# A nanobody against a PucR family regulator

The surface covered by this nanobody lay on a PucR family transcriptional regulator from Paenibacillus, whose sequence here may represent a single domain. It was a patch of helices and loops, formed by one stretch near the start of the chain and another near the middle.

Target sequence: MRRLWQRFAQEDKSGELQQTLQAYYEENGEQRRIAERLAIHRNTLRYRLQRIHEATGKDPKHFRDLYTLMTARWLSALGDKENGSSV

Starting nanobody: QVQLVESGGGLVQAGGSLRLSCAASGSTSGIYSVGWYRQAPGKQRELVAVIFSDGTTDYADSVEGRSTISSDNAKNTVYLQLSSLKPEDTAVYYCNADGRAEGTRYGVGSYWGQGTQVTVSS

Predicted structure:
């Protein structure tokens, strides 16, 4: 997952897909609230979620996939390699 | 790469109408949606209207019933018709296109025009 995440992050140069993923997590997948928070239309949100799915092979609408993506994002924010694992 | 150029803004009296144009050029085949946003002085930019590649449209509550978004694919141009204009519609109006980012397989890109000023006098 780590190499795939690095490639995905390089592809997401504007950071918009990563911002969308973070909002999806923080709003508990409530798409109306996510679209309002991002100031985008709900169909634009669906498009971005599809692009995340295509780029990572993980569908944020399924909680295990969302957890996998968020874990990869958080680990990437701490460094390119595992920073000790706890928590 | 997508370039957007807005036109059609200007000064108009309350109750009047304007048609804004957004002409797109460059690699437009990856565009999923084109939207109009506006930003009044001291306020956040807000969505006004959006049209999707499948022809679906939607509008902000503040302009619903007074606006129409449409496209002319032969001219690569999206229009926003505003009518019954009010002083609170005074803002810079921006065209935005969302689609696949050039040079990427999965990236998304958001492209913005320079903006066109709409001023509604009372």
């Amino acid at each position: 997952m780590r190499r795939l995440w690095q490639r995905f992050a390089q592809e997401d140069k504007s950071g918009e897909l990563q911002q969308t993923l973070q909002a999806y997590y923080e709003e508990n997948g409530e798409q109306r609230r996510i679209a309002e928070r991002l100031a985008i239309h709900r169909n634009t949100l669906r498009y971005r979620l599809q692009r995340i799915h295509e780029a990572t092979g993980k569908d944020p609408k399924h909680f295990r996939d969302l957890y996998t993506l968020m874990t990869a994002r958080w680990l990437s924010a701490l460094g390119d390699k595992e920073n000790g694992s706890s928590v | 790469q997508v370039q957007l150029v807005e036109s059609g803004g200007g000064l108009v009296q309350a109750g009047g109408s304007l048609r804004l144009s957004c002409a797109a050029s460059g690699s437009t085949s990856g565009i999923y949606s084109v939207g109009w946003y506006r930003q009044a002085p001291g306020k956040q930019r807000e969505l006004v209207a959006v049209i999707f590649s499948d022809g679906t449209t939607d509008y902000a509550d503040s302009v619903e019933g007074r606006s129409t978004i449409s496209s002319d694919n032969a001219k690569n141009t999206v229009y926003l018709q505003l009518s019954s204009l009010k002083p609170e519609d005074t803002a810079v109006y921006y065209c935005n296109a969302d689609g696949r980012a050039e040079g990427t397989r999965y990236g998304v890109g958001s492209y913005w025009g320079q903006g066109t000023q709409v001023t509604v006098s009372s």

Numbering runs sequentially along each chain and follows no antibody convention. On the target, the first stretch ran from Glu11 to Leu17 and the second from Ala39 to Ala55. All structures were modeled, so every effect on binding should be read as a prediction, not a measurement.

The starting nanobody could not be placed on the target with confidence. Each trial made one substitution in the best design so far.

## CDR3 and CDR1 against the target's helices

In terms of predicted binding, D98Q in CDR3 was an improvement over the starting design. With no reliable earlier pose, there were no old contacts to compare, but the new Gln98 rested against the target's Thr44 and hydrogen bonded to its Arg48. Glutamine is longer than aspartate and uncharged, which may have let it sit against the threonine while offering the arginine a polar partner. The substitution was carried forward.

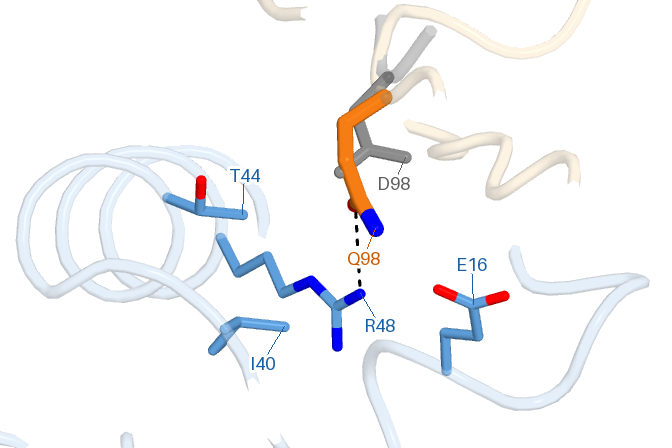
D98Q with the target's Glu16, Ile40, Thr44 and Arg48, showing the old side chain in gray, the new one in orange and target residues in blue. Dashes in these pictures mark polar contacts in a single prediction; the description keeps to bonds found in a majority of the models.

The T104W change, farther along CDR3, seemed to hurt predicted binding badly. Thr104 had lain against the target's Glu11, whereas the tryptophan variant had no dependable pose. A large indole was probably hard to accommodate where a small, branched side chain had been. Threonine stayed.

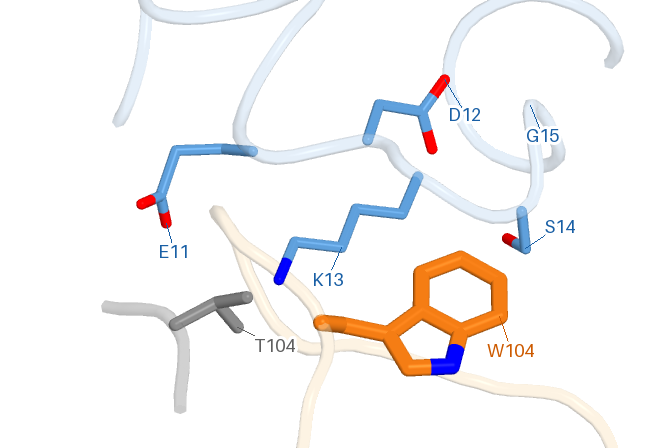
T104W, overlaid on the earlier design's pose, with target residues Glu11 through Gly15.

The Y32P variant, altered in CDR1, was predicted to bind the target far worse. Tyr32 had donated a hydrogen bond to the backbone of the target's Asn43 and leaned on its Tyr47, and with proline the complex could no longer be modeled confidently. Proline has neither the hydroxyl nor the aromatic ring, and it also restricts the backbone, so any of these could have mattered. Tyrosine was retained.

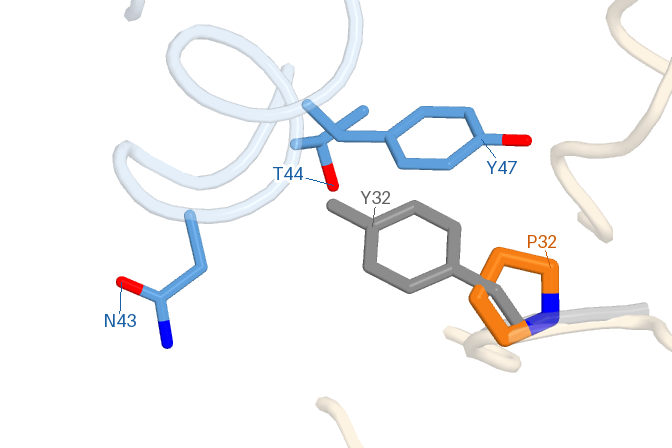
Y32P, overlaid on the earlier design's pose, with the target's Asn43, Thr44 and Tyr47.

## Around the target's Thr44 and Tyr47

Once R100E was in CDR3, computed affinity was higher. Arg100 had only grazed the target's Tyr47, and Glu100 made similarly faint contact with Tyr47 and Arg51, so direct contacts explained little. With the target's Arg48 and Arg51 on this face, removing a positive charge may have relieved repulsion. Glu100 joined the best design so far.

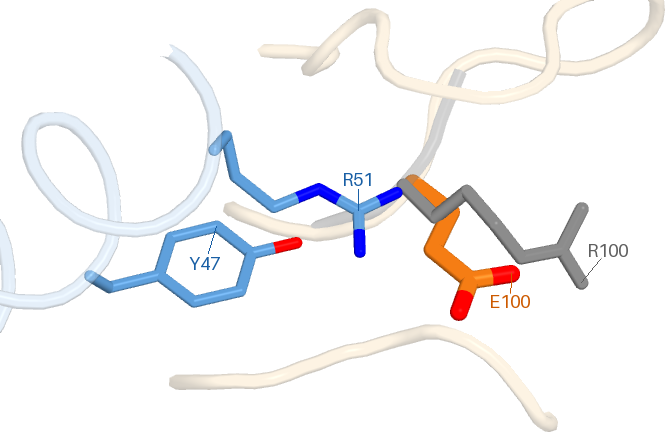
R100E with the target's Tyr47 and Arg51.

When S33E was applied in CDR1, the modeled hold on the target strengthened. Ser33 had just brushed the target's Thr44, while the longer glutamate formed a hydrogen bond with it. The interface also shifted elsewhere: the binder's Tyr37 settled against the target's Ile40 and its Ser110 against Glu16, while its Val108 drew away from Tyr47 and Arg51. The new bond was a plausible source of the gain, though the rearrangement may have contributed. Glu33 was kept.

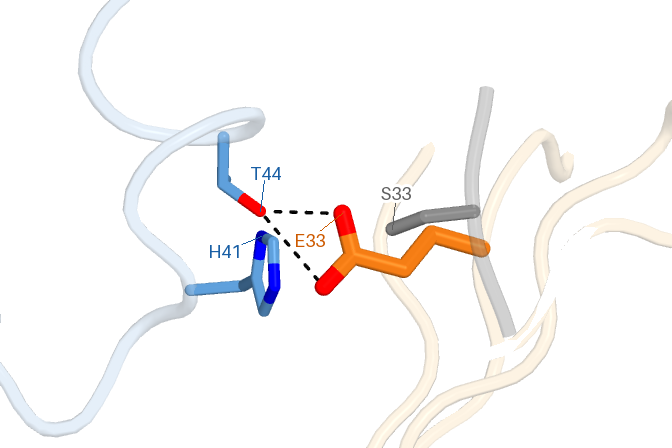
S33E with the target's His41 and Thr44.

In terms of predicted binding, E33A at the same position was a long step backward from the best design so far. The glutamate's bond to the target's Thr44 was gone, and no convincing pose remained. Taken with the serine result, this suggested that position 33 needed a polar group, preferably one that could reach the threonine. Glutamate stayed in place.

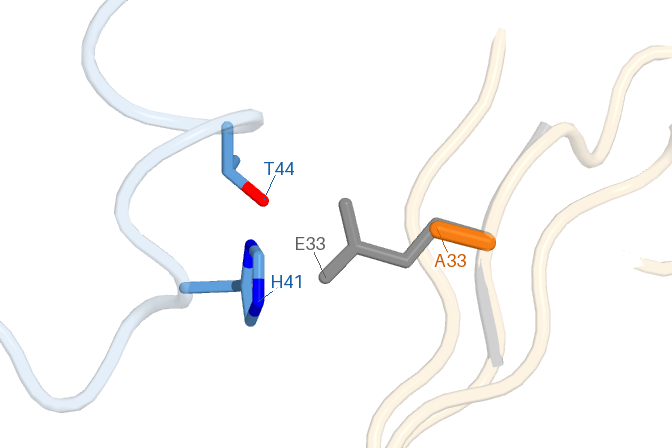
E33A, overlaid on the earlier design's pose, with the target's His41 and Thr44.

## CDR3 along the target's Ser14 to Leu17

The G109R change seemed to help predicted binding. Gly109 had made no consistent contact, whereas Arg109 lay against the target's Ser14. Next door, the binder's Ser110 went from simply touching the target's Glu16 to hydrogen bonding with it through both backbone and side chain. Replacing a flexible glycine may have steadied this part of the loop as well as adding surface. Arg109 was carried forward.

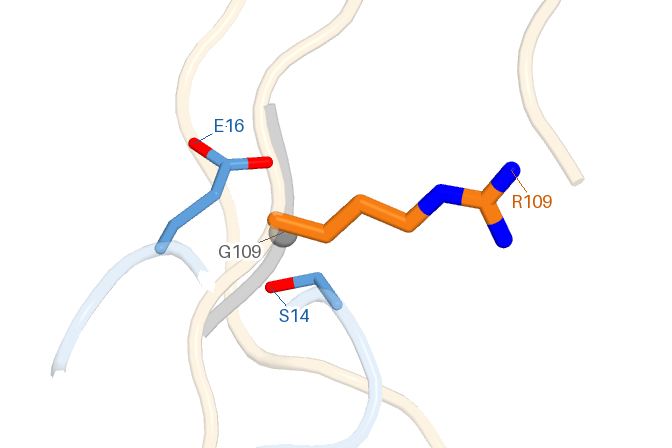
G109R with the target's Ser14 and Glu16.

The V108M variant was predicted to bind much more weakly. In the best design so far, Val108 made a backbone hydrogen bond to the target's Ser14 and nestled against Leu17 and, once again, Tyr47. Methionine preserved all this and reached Arg51, to which the backbone of the binder's Arg105 also bonded. However, the binder's Tyr106 stopped packing against the target's Glu11, and Ser110 lost its side-chain bond to Glu16. The longer residue may have gained its extra contact by displacing the surrounding loop. Valine was retained.

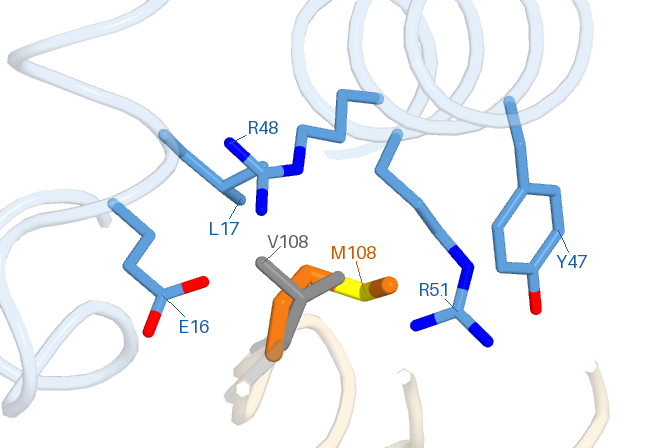
V108M with the target's Glu16, Leu17, Tyr47, Arg48 and Arg51.

## From the target's His41 loop to Arg48

With F52M in CDR2, expected affinity was essentially unchanged. Phe52 had covered the target's His41 and Asn43, and methionine touched only Asn43. The ring's contact with His41 therefore appeared dispensable, at least with another sizeable nonpolar residue in its place. The design kept Phe52.

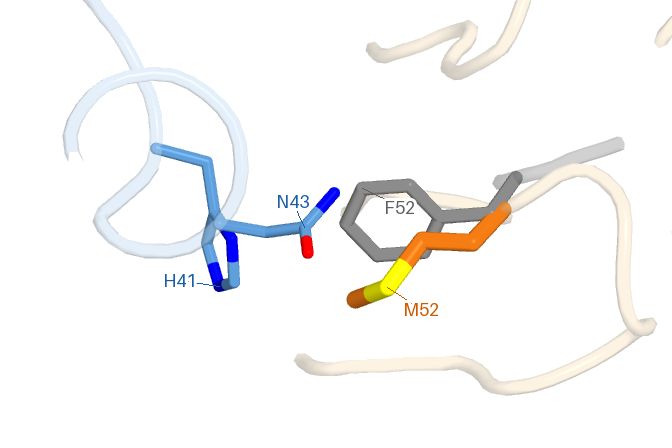
F52M with the target's His41 and Asn43.

When Q98L was applied in CDR3, the predicted association weakened sharply. Leucine gave up the glutamine's contact with the target's Thr44 and its hydrogen bond to Arg48, and lay against Tyr47 instead. New packing appeared between the binder's Glu33, Leu47 and Val108 and the target's Thr44, His41 and Arg51, respectively. But the binder's framework loosened: Tyr37 lost Ile40 and its bond to the His41 backbone, and Trp112 left Ala39. Since aspartate had also done poorly, glutamine's combination of length and a neutral polar tip seemed to be what suited this site. Gln98 remained.

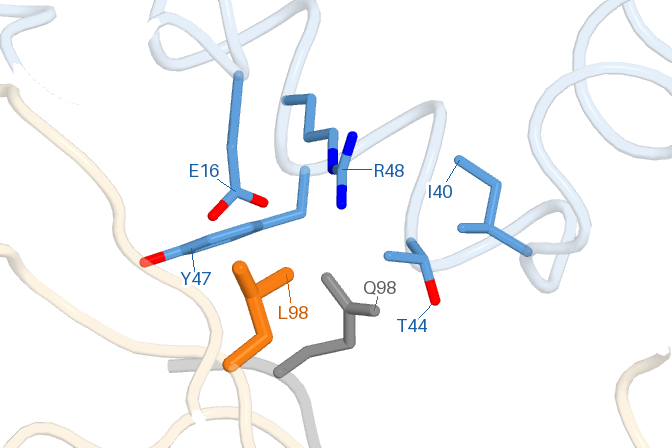
Q98L with the target's Glu16, Ile40, Thr44, Tyr47 and Arg48.

For predicted binding, D58G in CDR2 was a major setback. Asp58 had sat against the target's His41, hydrogen bonded to it and formed a salt bridge with Arg42. Glycine made no lasting contact, and new packing of the binder's Leu47 on His41 evidently did not compensate. Because the whole side chain was removed, this trial could not distinguish charge from shape. Aspartate stayed.

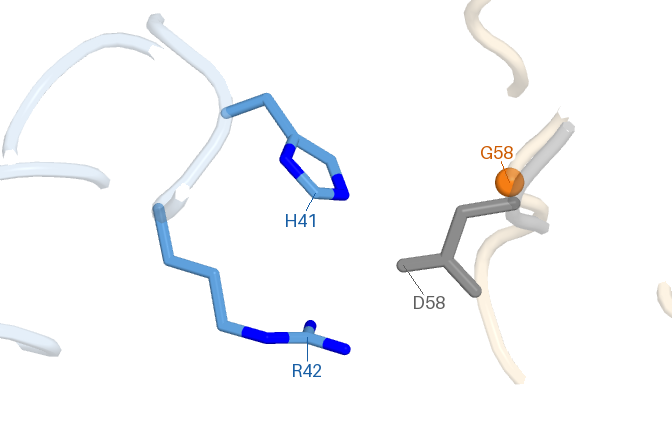
D58G with the target's His41 and Arg42.

The D58N change also seemed to do serious harm to computed binding. Asparagine, nearly the same shape as aspartate, preserved both the packing and the hydrogen bond with the target's His41. Only the salt bridge to Arg42 disappeared, which pointed to the negative charge as an important part of this position's contribution. Asp58 was again retained.

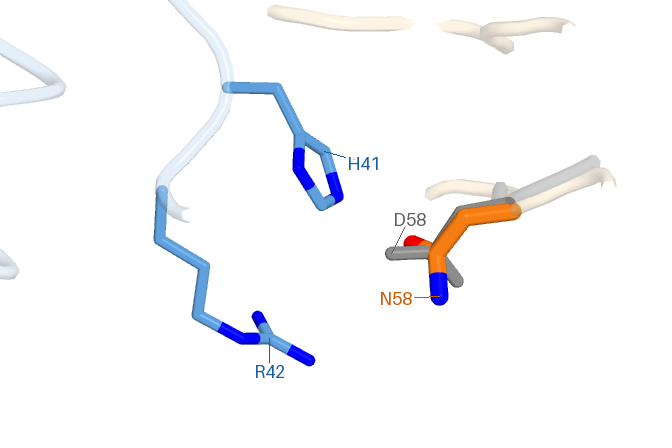
D58N with the target's His41 and Arg42.

## The target's Glu11 and its arginines

The T104N variant was predicted to bind far less well. By now the binder's Thr104 rested on both Glu11 and Lys13 of the target. Asparagine stayed against Glu11 and added a hydrogen bond to its backbone, but left Lys13. Meanwhile the binder's Arg105 and Tyr106 lost their backbone bonds to Glu11, and Tyr106 no longer packed there. Together with the tryptophan result, this suggested that compact threonine helped seat the neighboring backbone. It was kept.

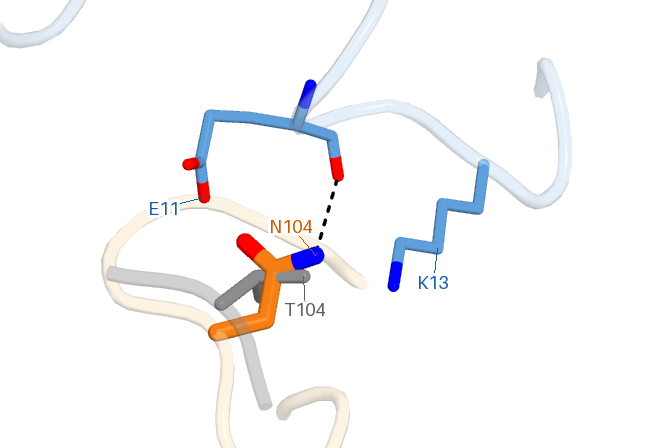
T104N with the target's Glu11 and Lys13.

Once D58L was in the sequence, predicted affinity was much lower. In place of aspartate's contacts with the target's His41 and Arg42, there was no trustworthy pose at all. Leucine branches much as aspartate does but can form neither a side-chain hydrogen bond nor a salt bridge, so filling the space was apparently insufficient. The substitution was dropped.

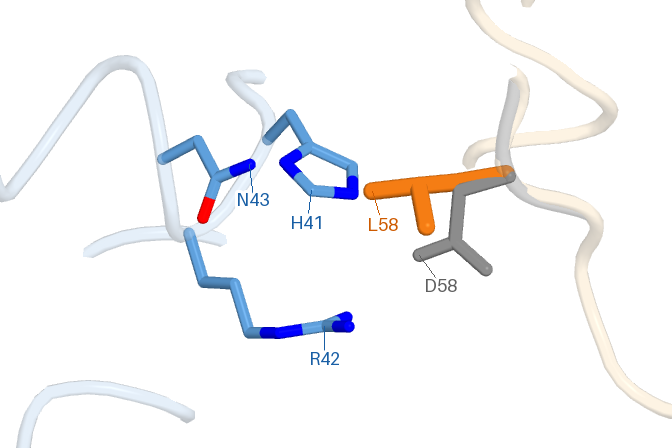
D58L, overlaid on the earlier design's pose, with the target's His41, Arg42 and Asn43.

When Y106A was applied in CDR3, modeled binding weakened greatly. Tyr106 had packed against the target's Glu11, Glu54 and Ala55, bridging both stretches of the site. Alanine kept the backbone bond to Glu11 and gained one to Arg51, while the backbone of the binder's Arg105 switched from Glu11 to Arg51. These bonds apparently could not replace the broad surface of the ring. Tyrosine stayed.

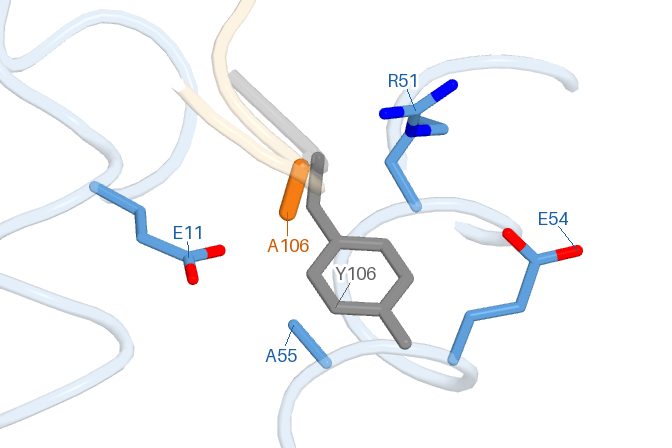
Y106A with the target's Glu11, Arg51, Glu54 and Ala55.

In terms of predicted binding, D58E was a step backward, though a smaller one than the other replacements at this position. Glutamate reproduced aspartate's packing and hydrogen bond with the target's His41 and its salt bridge to Arg42, but the binder's Tyr37 slipped off the target's Ile40. Keeping the charge probably limited the damage, while the extra methylene may have made the fit less comfortable. Asp58 remained.

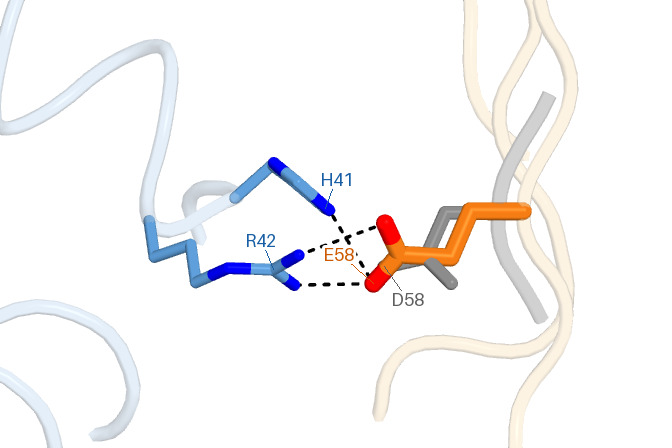
D58E with the target's His41 and Arg42.

The E100Q change seemed to do little to predicted binding. Glu100 had skimmed the target's Tyr47, and glutamine skimmed Arg51 instead. The backbone of the binder's Arg105 gained a bond to Arg51, and its Tyr37 again lost Ile40, suggesting that this loss alone need not be costly. Since a neutral residue served about as well, the earlier gain from R100E probably came more from removing arginine than from adding an acid. Glu100 was left in place.

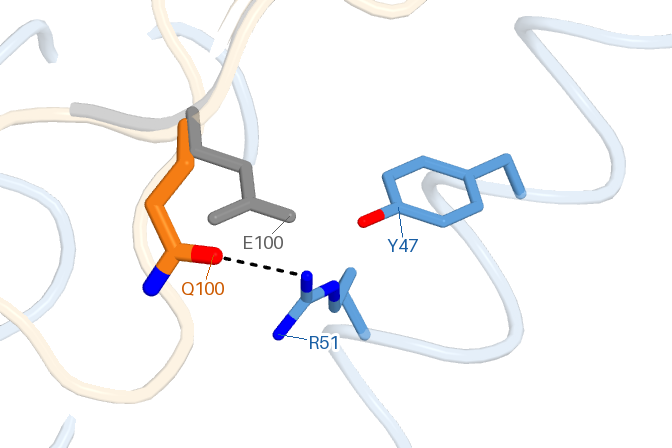
E100Q with the target's Tyr47 and Arg51.

The V108D variant was predicted to bind the target far worse. Aspartate kept valine's backbone bond to the target's Ser14 and its contact with Leu17, and traded Tyr47 for a salt bridge with Arg48. As with methionine, the binder's Tyr106 stopped packing on Glu11 and its Ser110 lost the side-chain bond to Glu16. Two very different replacements had caused the same losses, suggesting that valine's small, branched, nonpolar shape held the loop in register. Valine was retained.

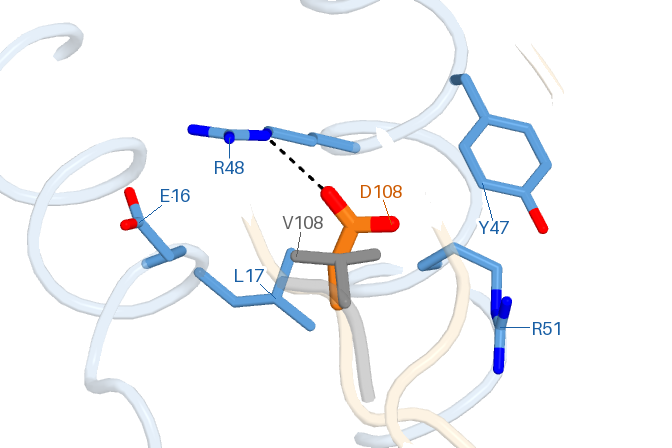
V108D with the target's Glu16, Leu17, Tyr47, Arg48 and Arg51.

## The assembled interface

The best design overall carried S33E+D98Q+R100E+G109R. It was predicted to bind far better than the starting nanobody, and its interface was modeled with confidence.

Final nanobody: QVQLVESGGGLVQAGGSLRLSCAASGSTSGIYEVGWYRQAPGKQRELVAVIFSDGTTDYADSVEGRSTISSDNAKNTVYLQLSSLKPEDTAVYYCNAQGEAEGTRYGVRSYWGQGTQVTVSS

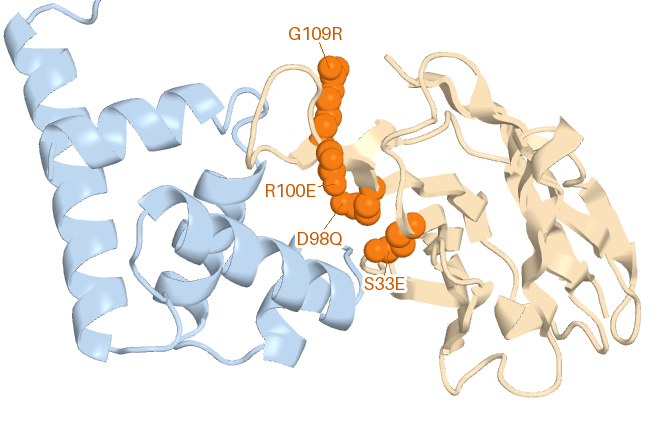
The whole final complex, with the target in pale blue, the binder in pale orange and side chains that differ from the start as orange spheres.

## What this target wants from a binder

Along the target's Ala39 to Arg48, the predictions favored precisely placed polar groups. These were the binder's Asp58, a short acid serving His41 and Arg42; Glu33, reaching Thr44; and Gln98, lying against Thr44 and bonding to Arg48. The binder's Tyr32 added aromatic packing on Tyr47. Its Tyr37, Val50 and Trp112 covered the Ala39 to His41 loop, though they were never varied.

Along the target's Glu11 to Leu17, the predictions favored a closely fitted CDR3: compact threonine at 104, a broad aromatic ring at 106, valine at 108, and arginine over glycine at 109. This arrangement supported backbone hydrogen bonds to the target's Glu11, Ser14 and Glu16. There was more latitude at binder position 52, which accepted methionine, and at 100, where glutamate and glutamine were comparable.

The models argued against arginine at binder position 100, proline at 32, alanine at 33 or 106, aspartate or leucine at 98, larger residues at 104, a longer or charged side chain at 108, and any loss of negative charge at 58. Within CDR3, a new hydrogen bond, salt bridge or packing contact was repeatedly a poor trade when the neighboring residues lost their hold on the target.